User: The target is Zinc finger HIT domain-containing protein 3.

Target sequence: MASLSCSTVVCVICLEKPKYRCPACRVPYCSVTCFRHHKGESTVLRRLLLNPHLRQLLVSLDQGDDKAKLMRTYMQEPLFVEFADCCLRIVEPPRNEDA

Starting minibinder: SPAALNSLALAVAETGRTVLWMHKAGEIYFKERIEEAGGDDKELKEEREFFLSIIRNVARLHIVIIRELIKRVKNPEVKRILREVLRRLEEMLQ

A model of the two together, with the target as the first chain:
């Protein structure tokens, strides 16, 4: 089959042409090294979810009435911002590493 | 005032996007953790539901306020931003 290299799919770490997808989350990657960087972000999220203060913020968020306002307030807390940034890096890997 | 309403709408759109990131990241994380444990770890599945249920509740309340903001905001670009976030949140909860 002829391969058309019209690649809108790129490795999440290095932005090169991917060879594989993570079997659990389907993120594309090109090498074991790039796969390890993806797993590194998952390790950070694991540490954050074990933090009792973050867990309390999540519980209080769930209990609050104006959850959109609470989100805006909690985005001033360094721990909650770190959590949100980690989630973003998992979902949309940083582009600046290619610059 | 119209300027204050636009600023609030954009702030709510930003927290709505953050909710989308948190939900997707949680899905990725727990899927990987459960697979690593052999697919039948009751404690991991309970932690997944603890986390994702909170994020879903936050998303539901964002949908409520975003629908109201769309009715009240007059700026067409702010409306477009709100509608896109609304669409993604509704899709997330299906």
């Amino acid at each position: 089959m002829a391969s058309l290299s019209c690649s809108t799919v790129v490795c999440v770490i290095c932005l090169e042409k991917p060879k594989y997808r993570c079997p659990a989350c389907r993120v594309p990657y090109c090498s074991v090294t790039c796969f390890r960087h993806h797993k590194g972000e998952s390790t950070v999220l694991r540490r954050l979810l074990l933090n009792p203060h973050l867990r309390q913020l999540l519980v209080s968020l769930d209990q609050g009435d104006d959850k959109a306002k609470l989100m805006r307030t909690y985005m001033q807390e360094p721990l909650f911002v770190e959590f949100a940034d980690c989630c973003l890096r998992i979902v949309e890997p940083p582009r600046n590493e290619d610059a | 005032s119209p300027a204050a309403l636009n600023s609030l709408a954009l702030a709510v759109a930003e927290t709505g996007r953050t909710v989308l990131w948190m939900h997707k990241a949680g899905e990725i994380y727990f899927k990987e953790r459960i697979e690593e444990a052999g697919g039948d770890d009751k404690e991991l599945k309970e932690e997944r539901e603890f986390f994702l249920s909170i994020i879903r509740n936050v998303a539901r309340l964002h949908i409520v306020i975003i629908r109201e903001l769309i009715k009240r905001v007059k700026n067409p670009e702010v409306k477009r931003i709100l509608r896109e976030v609304l669409r993604r949140l509704e899709e997330m909860l299906q």

Expert: Every structure and binding outcome here is a computed prediction, not a measurement.

User: What happens with the binder substitutions Met22Ile and Ile28Trp?

Expert: Predicted affinity falls sharply. In the parent sequence, the best design so far, Met22 on helix 1 nestles among the target's Met71, Phe80, Phe83, Ala84 and Cys87, while Ile28 meets target Cys25 and Ile90. The variant cannot be placed reliably, so any reason is an inference: branched isoleucine may fit the hydrophobic pocket poorly, or tryptophan may be too bulky.

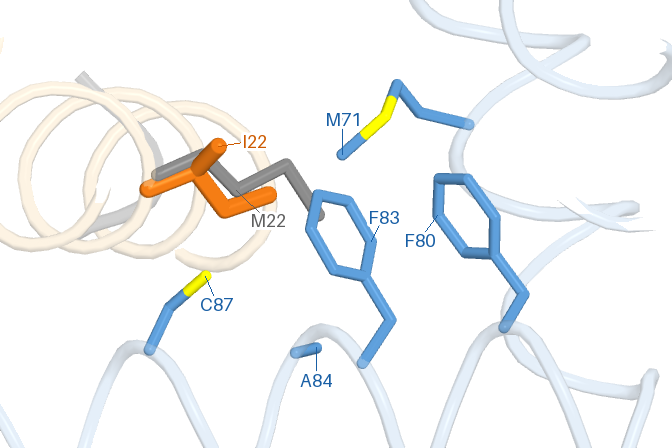
Met22Ile overlaid on the parent's pose, with the old side chain gray, the new one orange, and target Met71, Phe80, Phe83 and Cys87 blue. In every panel, a dashed line is a polar contact in that particular model; the text goes by what most predictions agree on, which may be fewer bonds.

User: What about Thr18Ile with Ile28Arg?

Expert: This variant is far less likely to bind, by the model, and its position is uncertain. The parent's Thr18 rests against target Met71. Isoleucine adds bulk there, while arginine brings a charge beside the target's nonpolar Ile90; either could be costly.

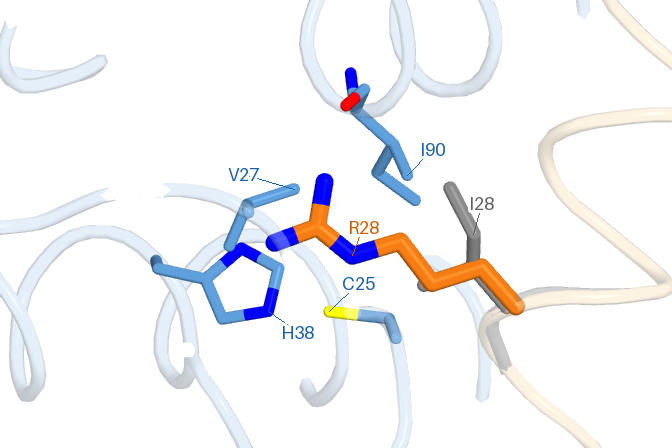
Ile28Arg overlaid on the parent's pose, near target Cys25, Val27, His38 and Ile90.

User: And Ile28Met with Lys31Arg?

Expert: Predicted affinity drops steeply, with no dependable complex. Binder Lys31 only grazes target Ala24, and arginine keeps its charge, just as methionine keeps position 28 hydrophobic. The contacts do not explain so large a loss.

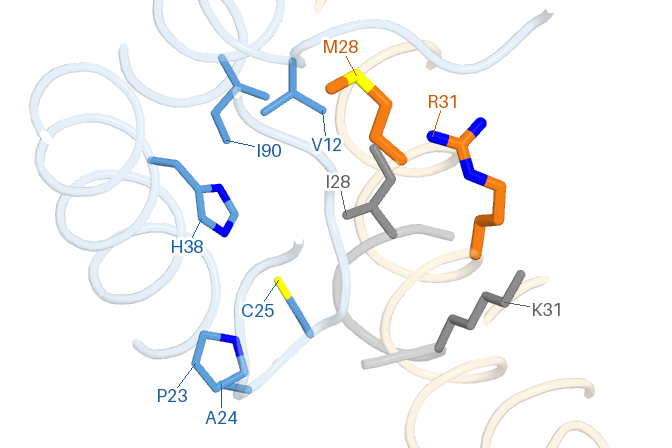
Ile28Met and Lys31Arg, with target Ala24, Cys25 and Ile90.

User: How do Thr18Leu and Trp21Asp fare?

Expert: By the model, binding becomes much less likely. The parent's Trp21 lies against target Cys87 and Leu88. No clear pose emerges, but aspartate may be unwelcome on that nonpolar surface, and leucine may crowd target Met71.

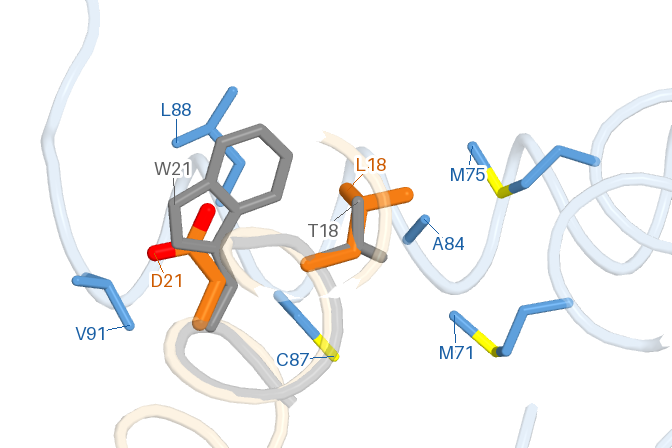
Thr18Leu and Trp21Asp overlaid on the parent's pose, near target Met71, Cys87 and Leu88.

User: What do Glu32Asp and Ile54Val do?

Expert: They lower predicted affinity greatly. Binder Glu32 hydrogen-bonds to target His38 and Ser42 and forms a salt bridge with Lys39, while Ile54, on helix 2, touches target Leu58 and Asp62. Both replacements keep the chemistry but lose a carbon, so they may fall short of their partners, though the new geometry is unresolved.

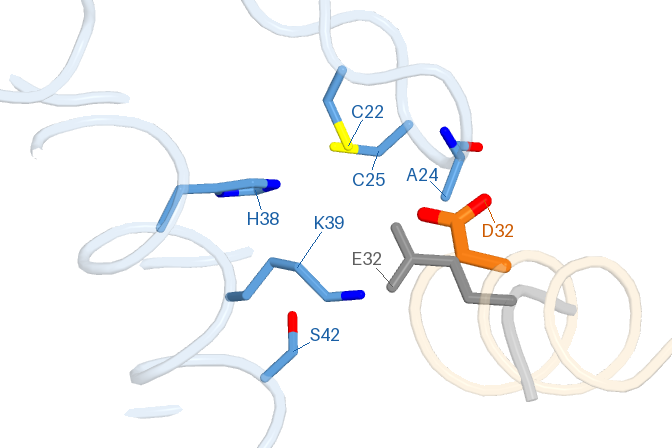
Glu32Asp, with target His38, Lys39 and Ser42.

User: What follows from Ala25Ile, Lys31Val and Glu35Val?

Expert: A large fall in predicted affinity, and no trustworthy placement. The binder's small Ala25 sits against target Cys87 and Ile90, where isoleucine may lack room. Lys31 and Glu35 merely brush the target loop around Ala24, but three new beta-branched residues could also destabilize helix 1.

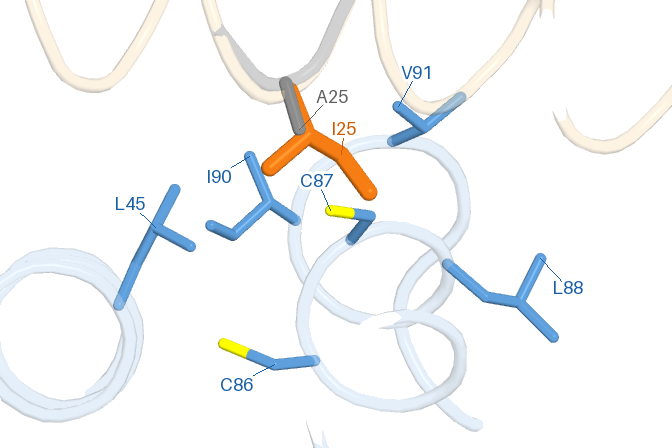
Ala25Ile overlaid on the parent's pose, near target Cys87 and Ile90.

User: How about Phe30Ala, Glu32Asn and Glu47Trp?

Expert: The model finds this design far less likely to bind and cannot settle its pose. In the parent, Phe30 covers target Leu49, and Glu32 and Glu47 pair with target Lys39 and Arg55. Removing the ring and both charges plausibly weakens all of these attachments.

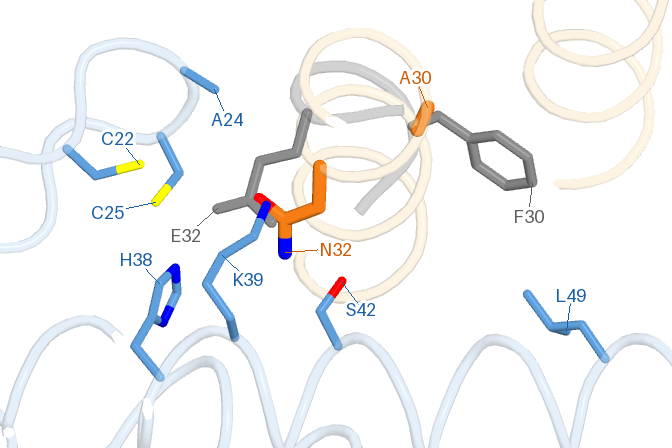
Glu32Asn and Phe30Ala overlaid on the parent's pose, near target His38, Lys39, Ser42 and Leu49.

User: And Ile28Arg together with Val58Arg?

Expert: Predicted affinity plunges. Binder Val58 tucks between target Leu61, Lys67 and Met71. A long cation probably suits neither that space nor the nearby lysine, but there is no reliable structure, and Ile28Arg may share the blame.

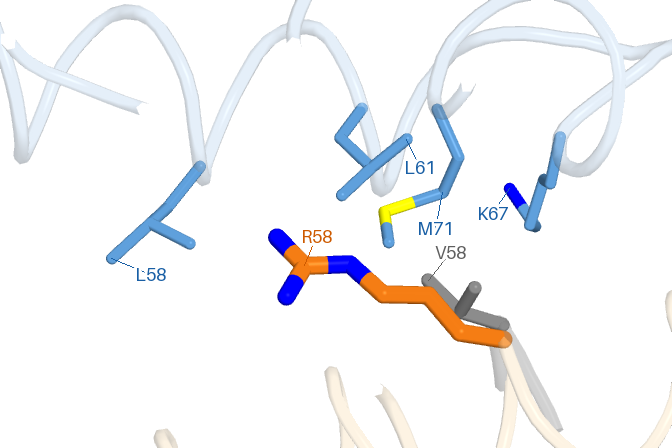
Val58Arg overlaid on the parent's pose, near target Leu61, Lys67 and Met71.

User: What comes of Ile28Phe, Glu32Asp and Arg33Tyr?

Expert: Binding is much less likely, by the model, which offers no firm arrangement. Tyrosine removes the like-charge pairing of binder Arg33 with target Arg46. Any benefit may be outweighed by its own bulk, the ring at position 28 or the shorter acid at 32.

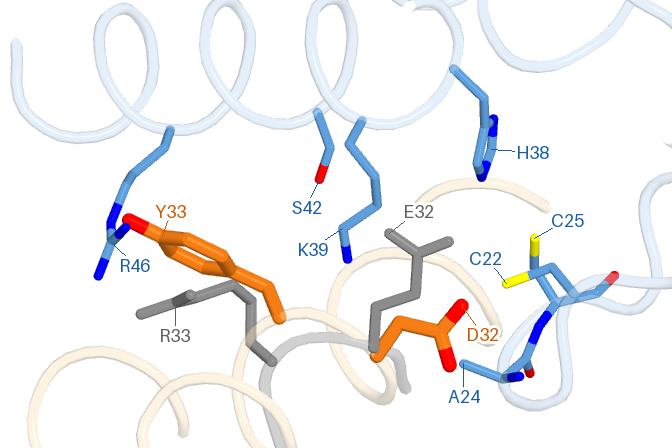
Arg33Tyr and Glu32Asp overlaid on the parent's pose, near target Lys39, Ser42 and Arg46.

User: What about Lys31Val, Phe50Glu and Ile54Trp?

Expert: Predicted affinity falls a long way, leaving the docking in doubt. The parent's Phe50 leans on target Val59, and Ile54 on neighboring Leu58. Glutamate probably sacrifices hydrophobic contact, while tryptophan may overfill its site. The starting design is still the parent sequence.

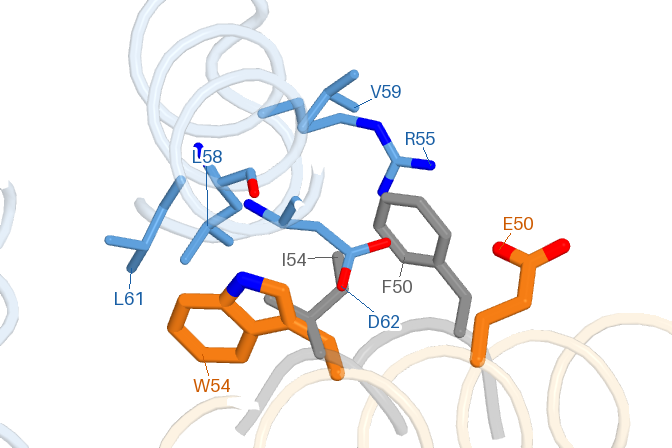
Ile54Trp and Phe50Glu overlaid on the parent's pose, near target Leu58, Val59 and Asp62.

User: How do Leu8Gly and Trp21Asn fare?

Expert: Predicted affinity rises sharply, and this becomes the parent sequence. Asn21 keeps the contacts with target Cys87 and Leu88 and, in this prediction, reaches Val91. Gly8 gives up a faint touch on target Arg72. Elsewhere, binder Glu32 and Glu36 pick up target Cys25 and Ala24, while His62 loses target Met71. A smaller residue at 21 may let helix 1 seat better, although neither substitution is tested alone.

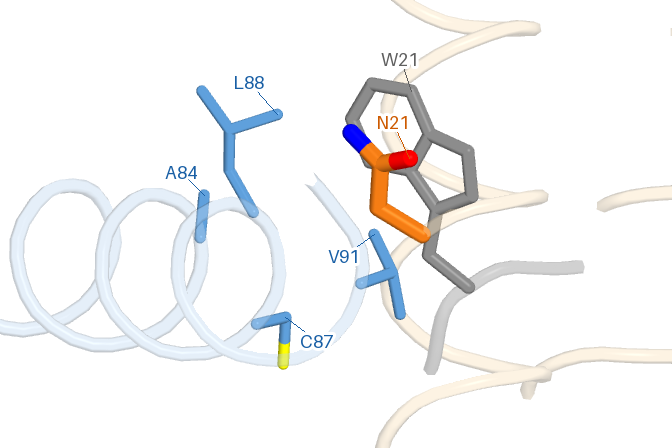
Trp21Asn, with target Cys87, Leu88 and Val91.

User: What do Lys31Leu, Glu35Trp and Gln94Arg do to that parent?

Expert: Predicted affinity stays about level, so they are not kept. Trp35 lies on target Pro23 and Ala24, in a loop that glutamate only skimmed. Leu31 gains a marginal touch on the same loop, and position 94 has no lasting contact either way. Extra packing at this edge seems to add little.

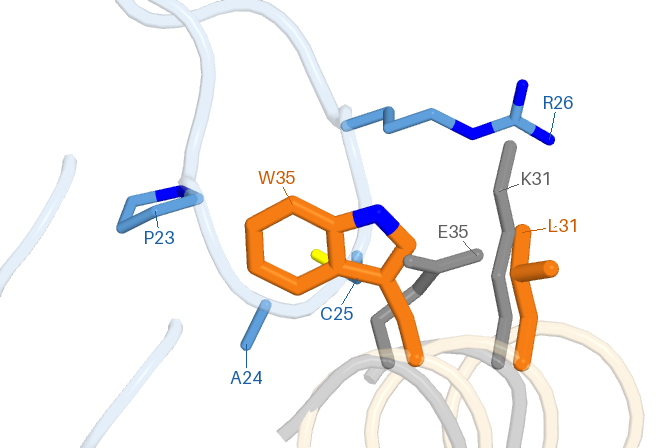
Glu35Trp and Lys31Leu, with target Pro23, Ala24 and Cys25.

User: And a step with Glu35Leu and Glu91Asp?

Expert: The design is about as likely to bind, by the model, and the parent sequence stands. Leu35 makes firmer contact with target Cys25, while position 91, on helix 3, stays out of the interface. Position 35 again appears tolerant.

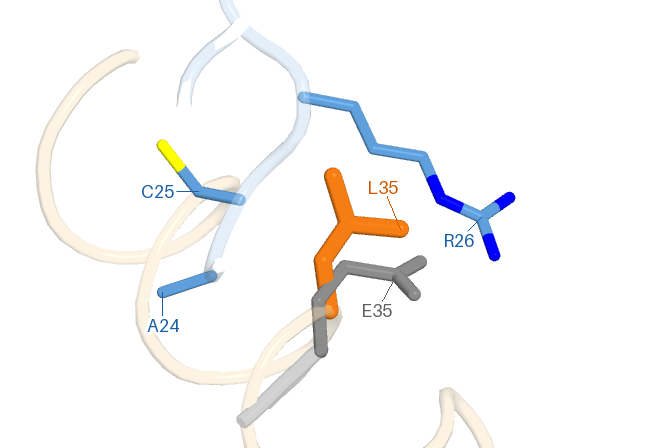
Glu35Leu, with target Ala24, Cys25 and Arg26.

User: What happens with Gly8Leu, Arg33Glu and Ile65Ala?

Expert: Predicted affinity rises, and all three carry forward. Where Arg33 put a positive charge beside target Arg46, Glu33 forms a salt bridge. The restored Leu8 rests on target Arg72, and binder His62 regains target Met71. Ala65 grazes target Ala68, as isoleucine did, but no longer Asp66. The charge reversal is a plausible cause, though this step does not isolate it.

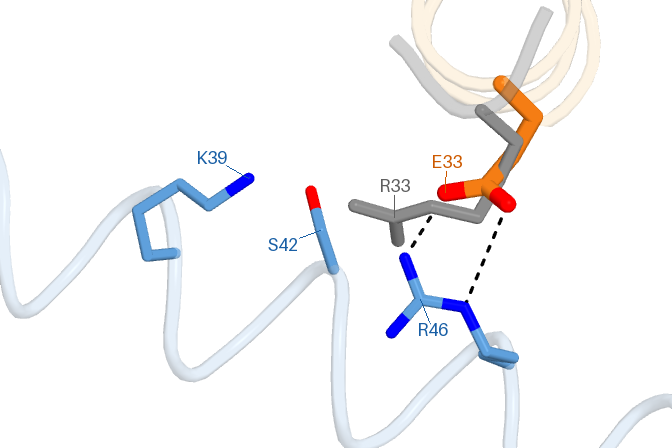
Arg33Glu, with target Lys39, Ser42 and Arg46.

User: How about Val12Asn and His62Leu?

Expert: They make binding less likely, by the model, and are dropped. His62 sits against target Ala68 and Met71, whereas leucine scarcely reaches Ala68. Position 12 stays peripheral, near target Arg72. Binder Thr15, Asn21 and Glu32 also lose their respective links to target Arg72, Cys87 and Lys39, suggesting a shift along the interface.

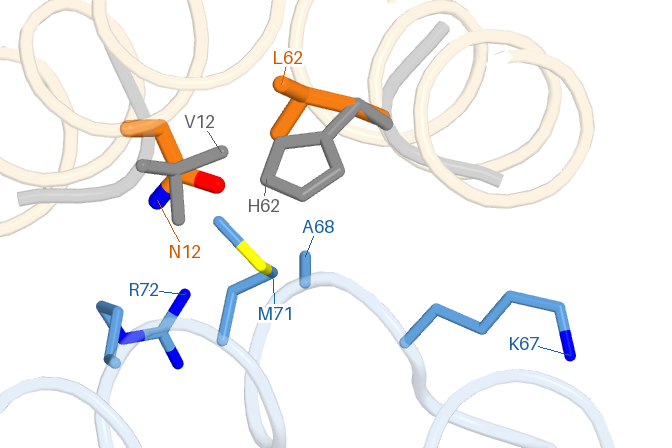
His62Leu and Val12Asn, with target Ala68, Met71 and Arg72.

User: What about Ile54Lys with His62Gln?

Expert: Predicted affinity falls steeply. Lys54 gains a salt bridge to target Asp62 and touches Val59, but abandons isoleucine's contact with Leu58. Gln62 only brushes histidine's former partners, and binder Asn57 and Val58 lose their packing against target Lys67 and Met71. A new charge pair apparently cannot make up for the lost fit.

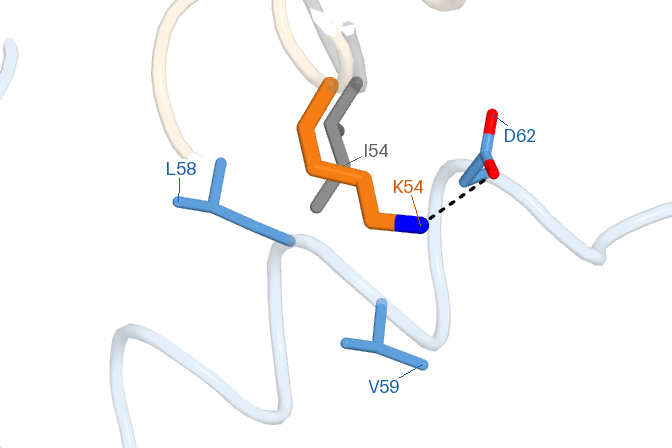
Ile54Lys, with target Leu58, Val59 and Asp62.

User: And Asn21Val with Val58Glu?

Expert: The variant is far less likely to bind, by the model, and has no convincing pose. Glutamate might pair with target Lys67, but would probably bury a charge beside Leu61 and Met71. Valine at 21 may also fit target Cys87 and Leu88 less well than asparagine does.

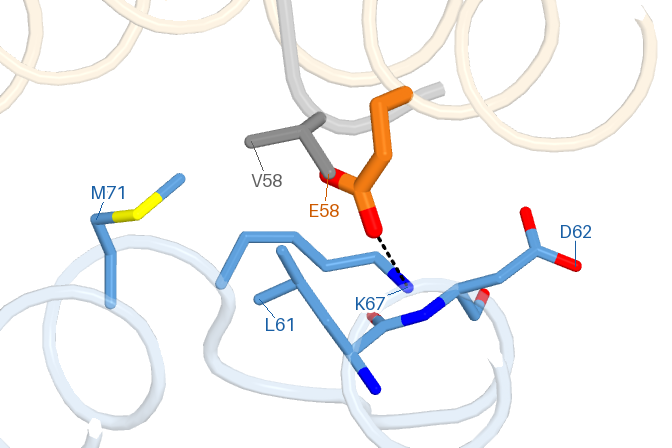
Val58Glu, with target Leu61, Lys67 and Met71.

User: Which design ranks highest overall?

Expert: The one carrying Trp21Asn, Arg33Glu and Ile65Ala, with predicted affinity far above that of the start.

Final sequence: SPAALNSLALAVAETGRTVLNMHKAGEIYFKEEIEEAGGDDKELKEEREFFLSIIRNVARLHIVAIRELIKRVKNPEVKRILREVLRRLEEMLQ

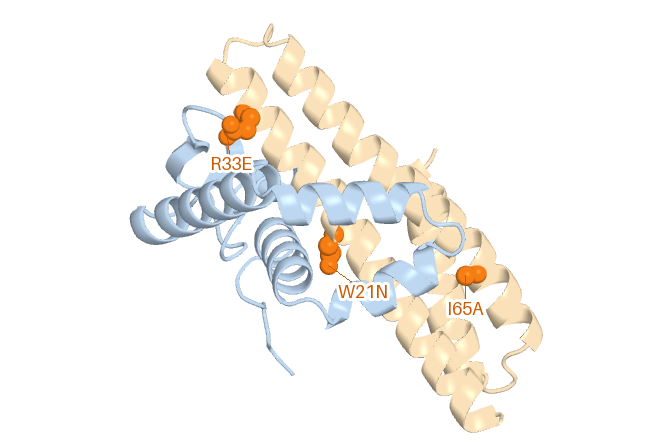
The final complex, with the target pale blue, the binder pale orange and side chains that differ from the start as orange spheres.

User: What does this target want from a binder?

Expert: The predictions favor a closely fitted hydrophobic center, though substitutions come in groups, so each preference is an inference. On binder helix 1, that means flexible Met22 in the pocket around target Phe80 and Phe83, small Ala25 and aliphatic Ile28 against target Ile90, aromatic Tyr29 and Phe30 over target Leu49, and asparagine rather than tryptophan at 21. On helix 2, nonpolar Phe50, Phe51, Ile54 and Val58 cover the surface around target Leu58, Val59 and Leu61, with His62 against target Ala68 and Met71.

Around that center, the predictions favor glutamates facing positive charges: binder Glu32 and Glu36 at target Lys39, Glu33 at target Arg46, and Glu47 at target Arg55. Binder positions 31 and 35 appear to offer little gain. The model disfavors variants that put charge or extra bulk at 28, 54 or 58, shorten Glu32, or replace His62 with leucine or glutamine.